Scientist: The target is a DUF3846 domain-containing protein from Bacillus, possibly just one domain of it.

Target sequence: MSETIRLIQIDGKTAYIKEVPNTLESLKDLIGGGYLESFPFGFGFIGLCDEDGLMKELPKNPLGIAGLMIVSKYDSTRHGELGSLTDEDIEQIQSLIVQKGIHFLK

Starting binder, 70 residues: LSEKERAVLAQALKAIEPMLDFDRAFNKKYPGASKTQEAADEGDPEPYLASLARRIRNFLSMFLDVELNQ

Folding the sequences together gives this model.
Amino acid sequence: MSETIRLIQIDGKTAYIKEVPNTLESLKDLIGGGYLESFPFGFGFIGLCDEDGLMKELPKNPLGIAGLMIVSKYDSTRHGELGSLTDEDIEQIQSLIVQKGIHFLK
Amino acid sequence: LSEKERAVLAQALKAIEPMLDFDRAFNKKYPGASKTQEAADEGDPEPYLASLARRIRNFLSMFLDVELNQ
């Protein structure tokens, strides 16, 4: 049905490159199954995490985000659909998160 | 505002604006993805606005700290 997209999942100090169906269910699963909250992650990149992460007292990662989070890209031409990260996007995000002690497993 | 401060704020707006566009479009595409957004659509916007203000404040605090002090 939906094409897959490539994005980054951050779990504590470890980042993973994931390819998942571009669906609400897949996105919810990557953040632990809860409601979704977005936040800015730089120009063109969007962070997503558990909307209730602070209330649930989920452990914060080095970026200050409670629980699991994902990083993807978006622009206004996509009408609410996330885009797939390129290799260049991943390297750019890597340089940002390494400064906070977060490293890719793969 | 100084030239540097204007430039940093312009860069912050470039990051915040796509997030606001995404938030609106995504929650319209997937009603119920965010419970605070759903409550706002039903006439109770205060929890959503508080959440949004927190998310933007946290980003601005971190972005200004990085760009102006480091």
């Amino acid at each position: 049905m939906s094409e897959t997209i490539r994005l980054i999942q951050i779990d504590g100090k470890t980042a993973y490159i994931k390819e998942v169906p571009n669906t609400l269910e897949s996105l919810k699963d990557l953040i632990g199954g809860g409601y979704l909250e977005s936040f800015p992650f730089g120009f063109g990149f969007i962070g997503l995490c558990d909307e209730d992460g602070l209330m649930k007292e989920l452990p914060k990662n080095p970026l200050g985000i409670a629980g699991l989070m994902i990083v993807s890209k978006y622009d206004s031409t996509r009408h609410g659909e996330l885009g797939s990260l390129t290799d260049e996007d991943i390297e750019q995000i890597q340089s940002l998160i390494v400064q906070k002690g977060i490293h890719f497993l793969k | 505002l100084s030239e540097k401060e204007r430039a940093v704020l312009a860069q912050a707006l470039k990051a915040i604006e796509p997030m606001l566009d995404f938030d609106r479009a995504f929650n319209k595409k997937y009603p119920g993805a965010s419970k605070t957004q759903e409550a706002a659509d039903e006439g109770d916007p205060e929890p959503y606005l508080a959440s949004l203000a927190r998310r933007i404040r946290n980003f601005l605090s971190m972005f200004l700290d990085v760009e102006l002090n480091q």

What is the site like?

Colleague: The target offers a strand from Leu36 to Pro40, nonpolar side chains such as Leu24, Phe43, Ile46 and Leu82, and the acids Glu37, Glu51, Asp52 and Glu81. Every structure and binding effect here is a computed prediction, with no experimental measurement behind it.

Scientist: In the binder, Ile16 grazes target Pro40, Ala33 pairs backbones with target Leu36, and Arg55 contacts target Glu37 and Ser38. Does I16D/A33S/R55K increase binding, decrease it or leave it unchanged?

Colleague: Predicted binding decreases sharply. The mutant has no reliably modelled placement, so contacts cannot tell us which mutation is responsible.

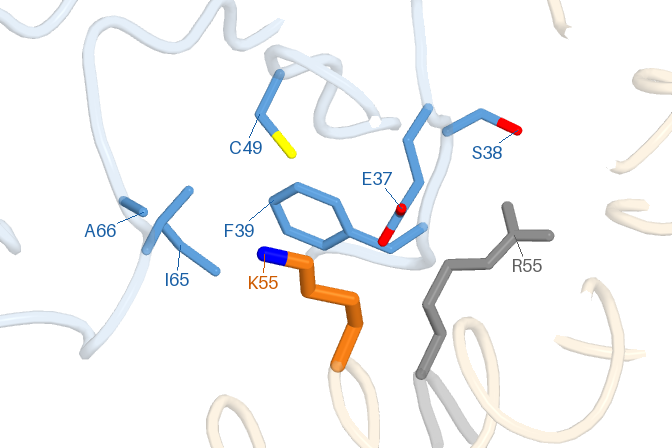
R55K near target Glu37, Ser38 and Phe39, with the old side chain gray, the new one orange and target residues blue. The close-ups each come from a single predicted structure, whose polar contacts are dashed; a bond that most other predictions lack is treated as absent in the text.

Scientist: Beside Ala33, binder Ser34 hydrogen-bonds to target Glu51, and binder Lys35 forms a salt bridge with target Asp52. How does A33M/S34Y/K35I rank against the start?

Colleague: Far below it in predicted binding. Met33 packs against target Leu24 and Leu36, but the backbone pairing, hydrogen bond and salt bridge disappear. Nonpolar bulk probably suits this acidic patch poorly.

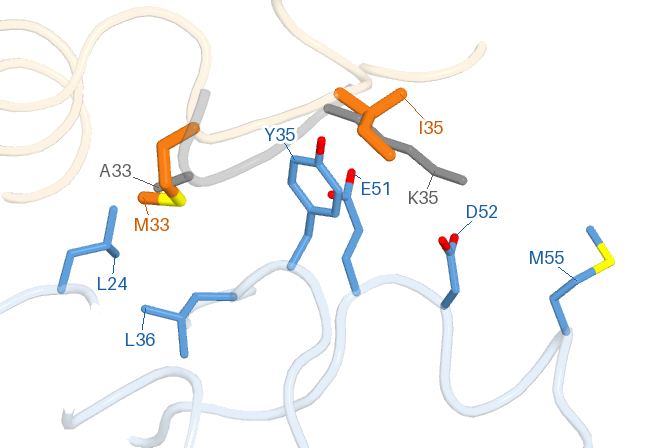
A33M and K35I near target Leu24, Tyr35, Leu36 and Asp52.

Scientist: I16Y/A25V/S34K changes Ile16 and Ser34 again, plus Ala25, which rests against target His79. Would you expect it to destabilise the complex?

Colleague: Yes, probably severely. No dependable binding arrangement emerges, leaving the cause unclear.

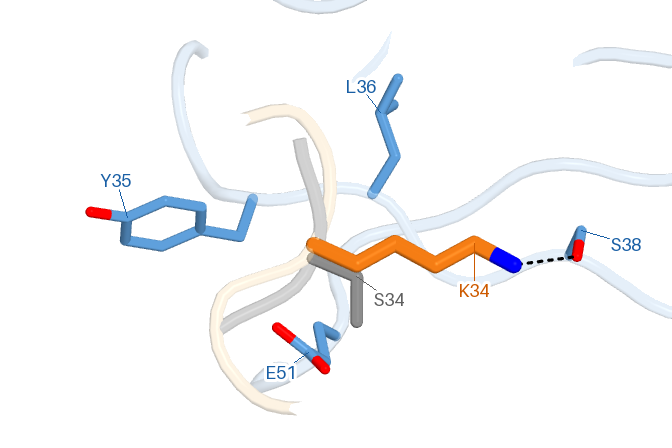
S34K near target Tyr35, Leu36 and Glu51.

Scientist: Binder Thr36 hydrogen-bonds to target Glu51, Arg54 contacts target Glu37 and Leu54, and Phe59 lies against target Pro40. True or false: T36N/R54F/F59I strengthens binding.

Colleague: False; predicted binding gets weaker. All three positions keep some packing, but a hydrogen bond to Glu51 and the salt bridge to Glu37 go. Either loss could contribute.

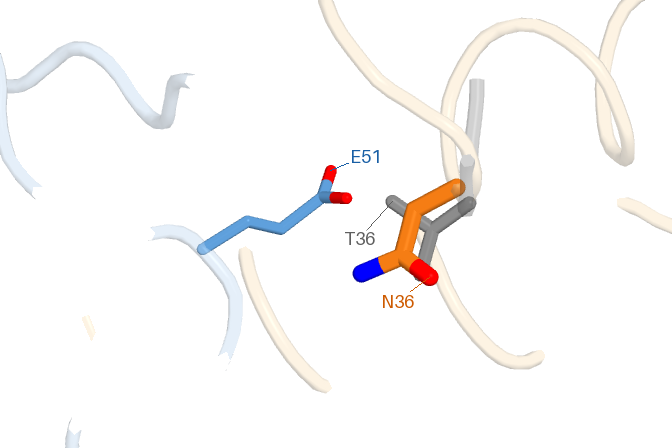
T36N beside target Glu51.

Scientist: Binder Phe22 nestles among target Ser38, Ile46, Leu48, Tyr74 and Leu82. What is the effect of F22Y?

Colleague: Predicted binding decreases. Of those partners, tyrosine keeps only Tyr74. Its hydroxyl is probably hard to accommodate in a largely nonpolar pocket.

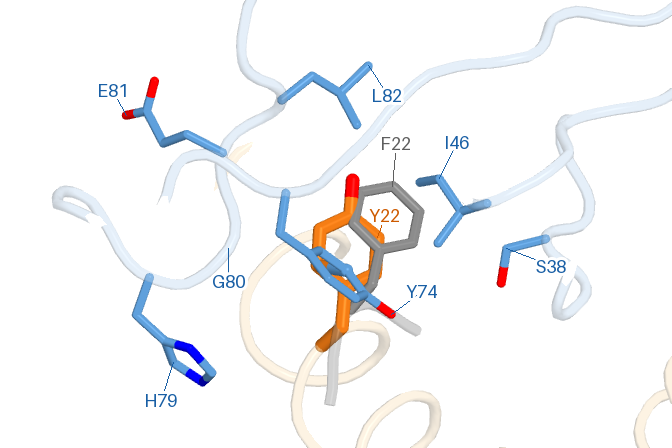
F22Y among target Ile46, Tyr74 and Leu82.

Scientist: Binder Met19 covers target Phe39 and Pro40. Where does M19Q rank?

Colleague: Below the start, by prediction. Glutamine keeps both contacts and adds a hydrogen bond to target Ser38, which may not repay the cost of burying a polar amide.

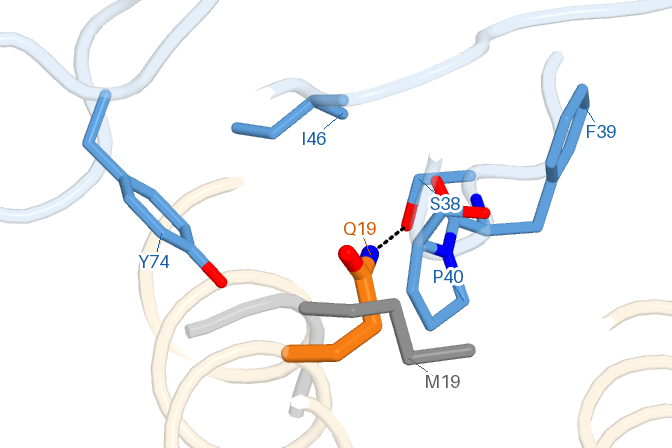
M19Q near target Ser38, Phe39 and Pro40.

Scientist: Binder Ala15 touches target Gly42. Should A15L destabilise the complex?

Colleague: No, the complex is likely stabilised, and this becomes the working design. Leucine also reaches target Phe43, plausibly covering exposed nonpolar surface in this setting.

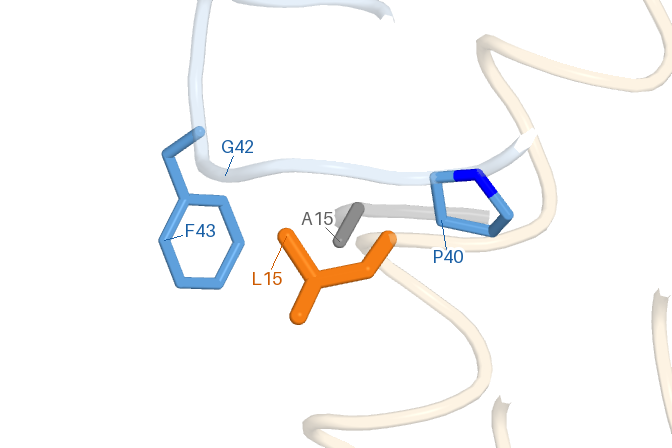
A15L near target Gly42 and Phe43.

Scientist: Binder Arg54 has its salt bridge to target Glu37 and its packing against target Leu54. True or false: R54L strengthens binding.

Colleague: False; modelled binding gets much weaker. The shorter, uncharged leucine holds no lasting contact with the target, suggesting that charge and reach matter here.

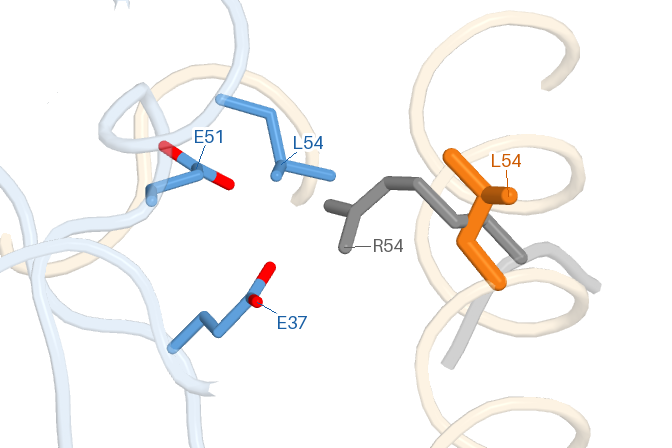
R54L near target Glu37 and Leu54.

Scientist: And how would you classify R54K, replacing the same arginine?

Colleague: Predicted binding decreases, though less than with leucine. Lysine retains the salt bridge but misses target Leu54. Arginine's longer side chain and flat tip apparently serve both partners.

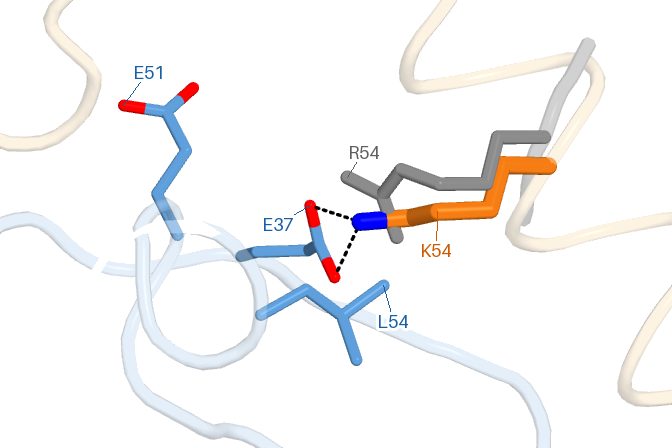
R54K near target Glu37 and Leu54.

Scientist: K35E/R55F/F59M replaces the binder residues facing target Asp52, Glu37 and Pro40, respectively. How does it rank?

Colleague: Far below the working design in the predictions. Phe55 and Met59 find additional packing, but the Asp52 salt bridge and the hydrogen bond to target Ser38's backbone vanish. Binder Glu35 also approaches target Glu51, so repulsion may contribute.

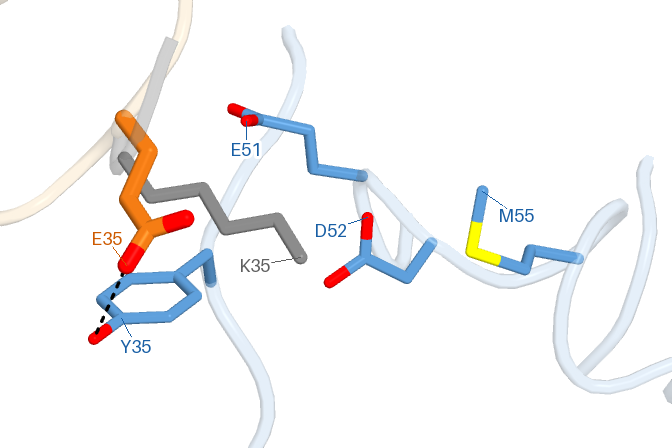
K35E near target Tyr35, Glu51 and Asp52.

Scientist: Binder Tyr30 leans on target Leu24, while Arg54 and Arg55 both meet target Glu37. Would Y30Q/R54Y/R55M destabilise the complex?

Colleague: Yes, likely by a large margin. Gln30 still touches Leu24, and the other replacements pack too, but the Glu37 salt bridge and Ser38 backbone bond are gone. Removing two positive charges beside an acid is a plausible cause.

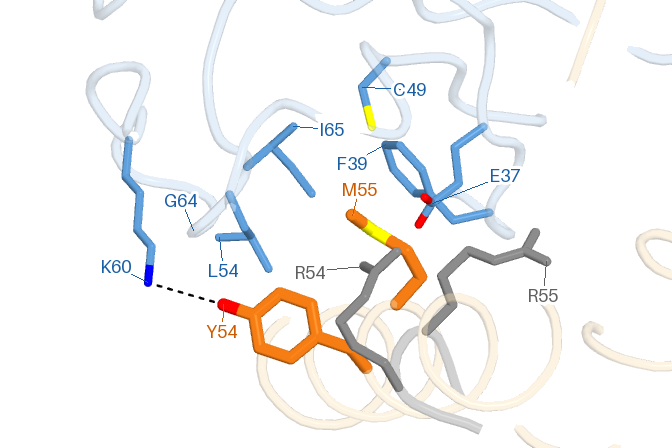
R54Y and R55M near target Glu37, Phe39 and Leu54.

Scientist: Take binder Phe59, on target Pro40, by itself. True or false: F59M strengthens binding.

Colleague: False; predicted binding gets much weaker. Methionine still touches Pro40, but binder Met19 loses target Ser38 and Phe39. A rigid aromatic ring may fit the proline better and support neighbouring packing.

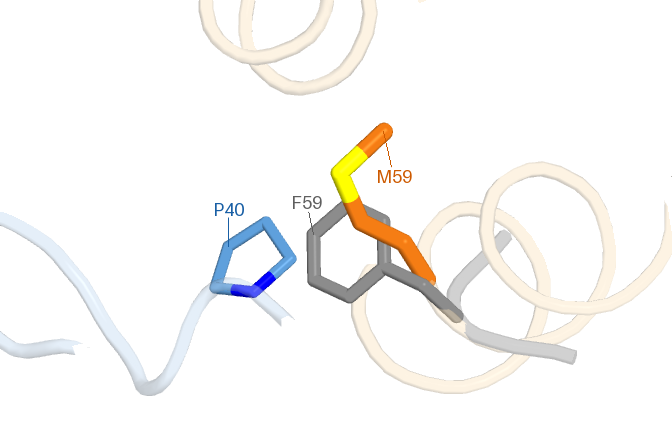
F59M beside target Pro40.

Scientist: Binder Gln11 touches target Phe43, Tyr30 touches target Leu24, and Lys35 pairs with target Asp52. What does Q11N/Y30V/K35E do?

Colleague: Predicted binding decreases greatly. Asn11 and Val30 keep their partners, while Glu35 faces like charges on target Glu51 and Asp52. Repulsion again seems likely, although no mutant isolates it.

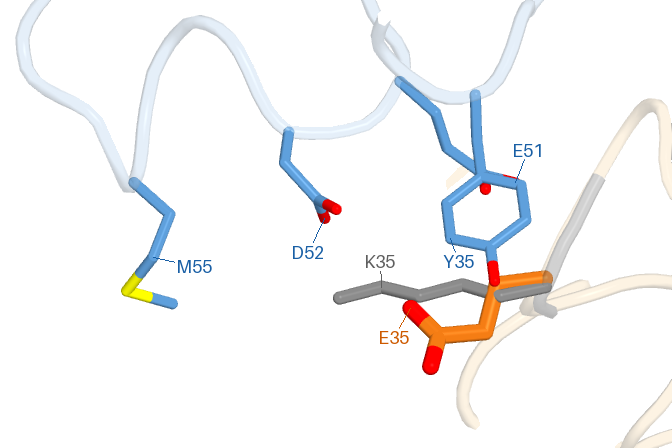
K35E facing target Glu51 and Asp52.

Scientist: Binder Lys14 lies against target Phe43, and Pro18 brushes target Ile46, Tyr74 and Ser76. Where does K14E/P18L rank?

Colleague: Far below the working design, as modelled. Neither replacement maintains target contact, and binder Leu15 and Met19 lose packing too. The first helix may sit differently.

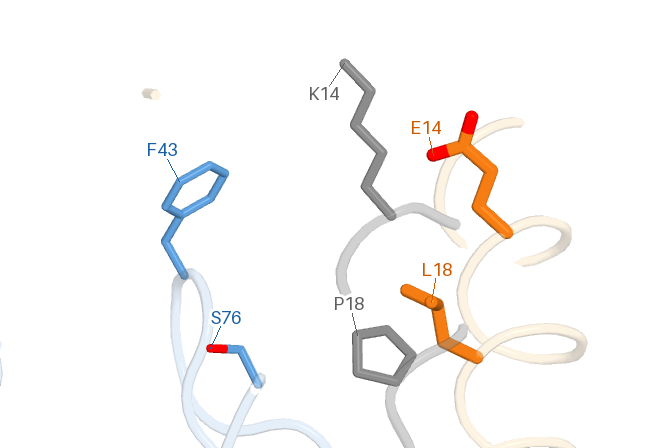
K14E and P18L near target Phe43 and Ser76.

Scientist: Binder Met19 spans target Ser38 to Pro40, while Met62 only skims target Leu63. Would you expect M19W/M62W to destabilise the complex?

Colleague: No, the complex is likely stabilised, and both mutations join the working design. Trp19 keeps the packing and hydrogen-bonds to Ser38, while Trp62 reaches target Gly42 and Phe43. Unlike glutamine, tryptophan pairs its donor with a broad nonpolar face, which may help, though the two mutations' contributions cannot be separated.

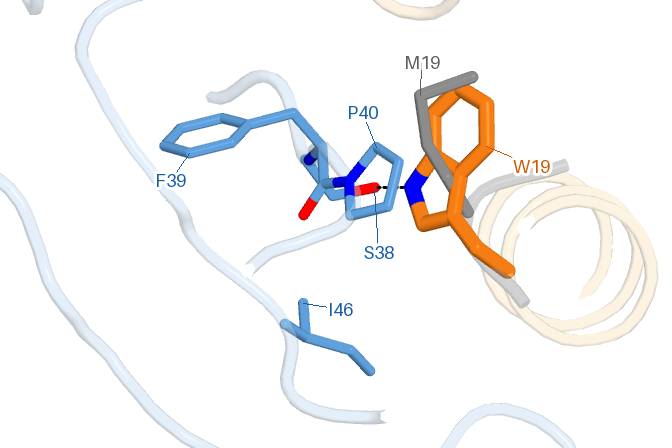
M19W near target Ser38, Phe39 and Pro40.

Scientist: Binder Ala25 sits against target His79. True or false: A25V strengthens binding.

Colleague: False; predicted binding is essentially unchanged, so alanine stays. Valine also touches target Gly80, but that extra contact seems worth little.

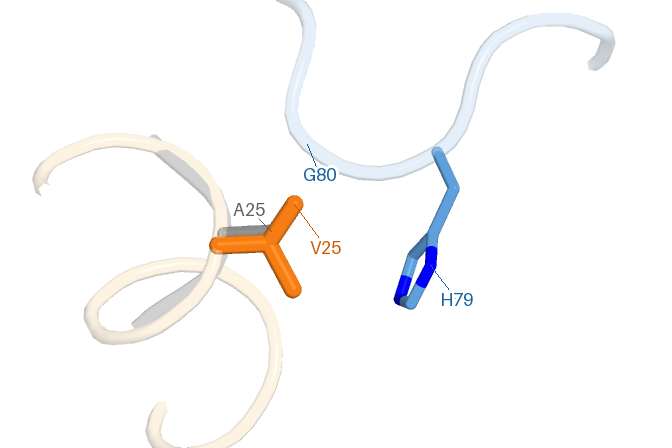
A25V beside target His79 and Gly80.

Scientist: Binder Leu15 now packs against target Phe43. How would you classify the reversion L15A?

Colleague: Predicted binding is about unchanged, and leucine stays. Alanine only grazes target Pro40 and Gly42, and Trp62 loses its packing there, while binder Gln11, Ile16 and Trp19 gain contacts. That rearrangement may compensate, so leucine's earlier benefit seems to depend on its surroundings.

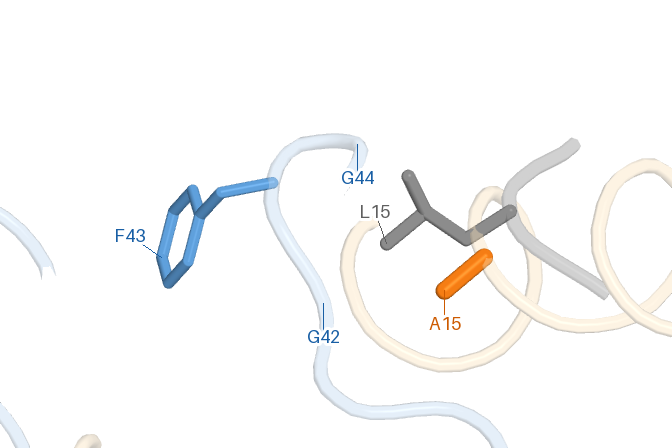
L15A near target Gly42 and Phe43.

Scientist: Binder Thr36 bonds to target Glu51 through both backbone and side chain, Glu42 has no persistent partner, and Glu67 scarcely reaches target Phe43. How does T36A/E42R/E67M rank?

Colleague: Above the working design in predicted binding, so all three are kept. Ala36 retains just the backbone bond, Met67 packs against Phe43, and Arg42 remains without a partner. Nonpolar packing and less negative charge near an acidic site could both help, but neither is isolated.

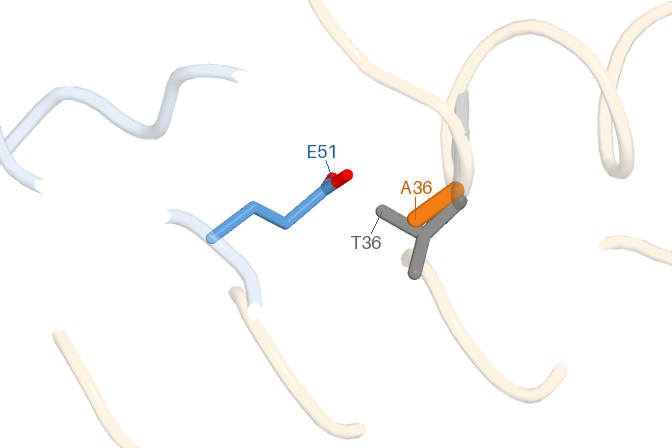
T36A beside target Glu51.

Scientist: Which design is best overall?

Colleague: That one, carrying A15L/M19W/T36A/E42R/M62W/E67M. It is predicted to bind far better than the start, with a confidently modelled interface.

Final sequence: LSEKERAVLAQALKLIEPWLDFDRAFNKKYPGASKAQEAADRGDPEPYLASLARRIRNFLSWFLDVMLNQ

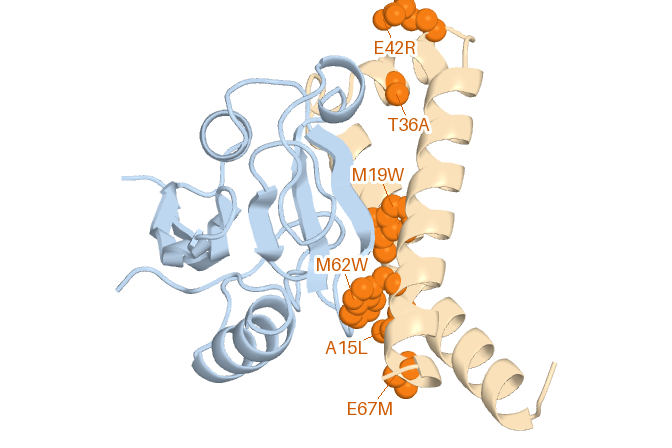
The final complex, with the target pale blue, the binder pale orange and side chains that differ from the start as orange spheres.

Scientist: What does this target want from a binder?

Colleague: The predictions favor aromatic and nonpolar side chains on its greasy surfaces: binder Phe22 by target Ile46 and Leu82, Phe59 on target Pro40, Trp19 along target Ser38 to Pro40, and Leu15, Trp62 and Met67 around target Phe43. They also favor positive partners for its acids, most clearly binder Arg54 at target Glu37. Combined mutants suggest keeping Lys35, Arg55 and the Ala33–Ser34 loop, while position 25 tolerates alanine or valine.

They argue against a hydroxyl on the ring at binder position 22, glutamine at 19, methionine at 59, replacing Arg54 and, less certainly, an acid at 35. Extra contacts alone are a poor guide, since matching the local chemistry appears to matter more.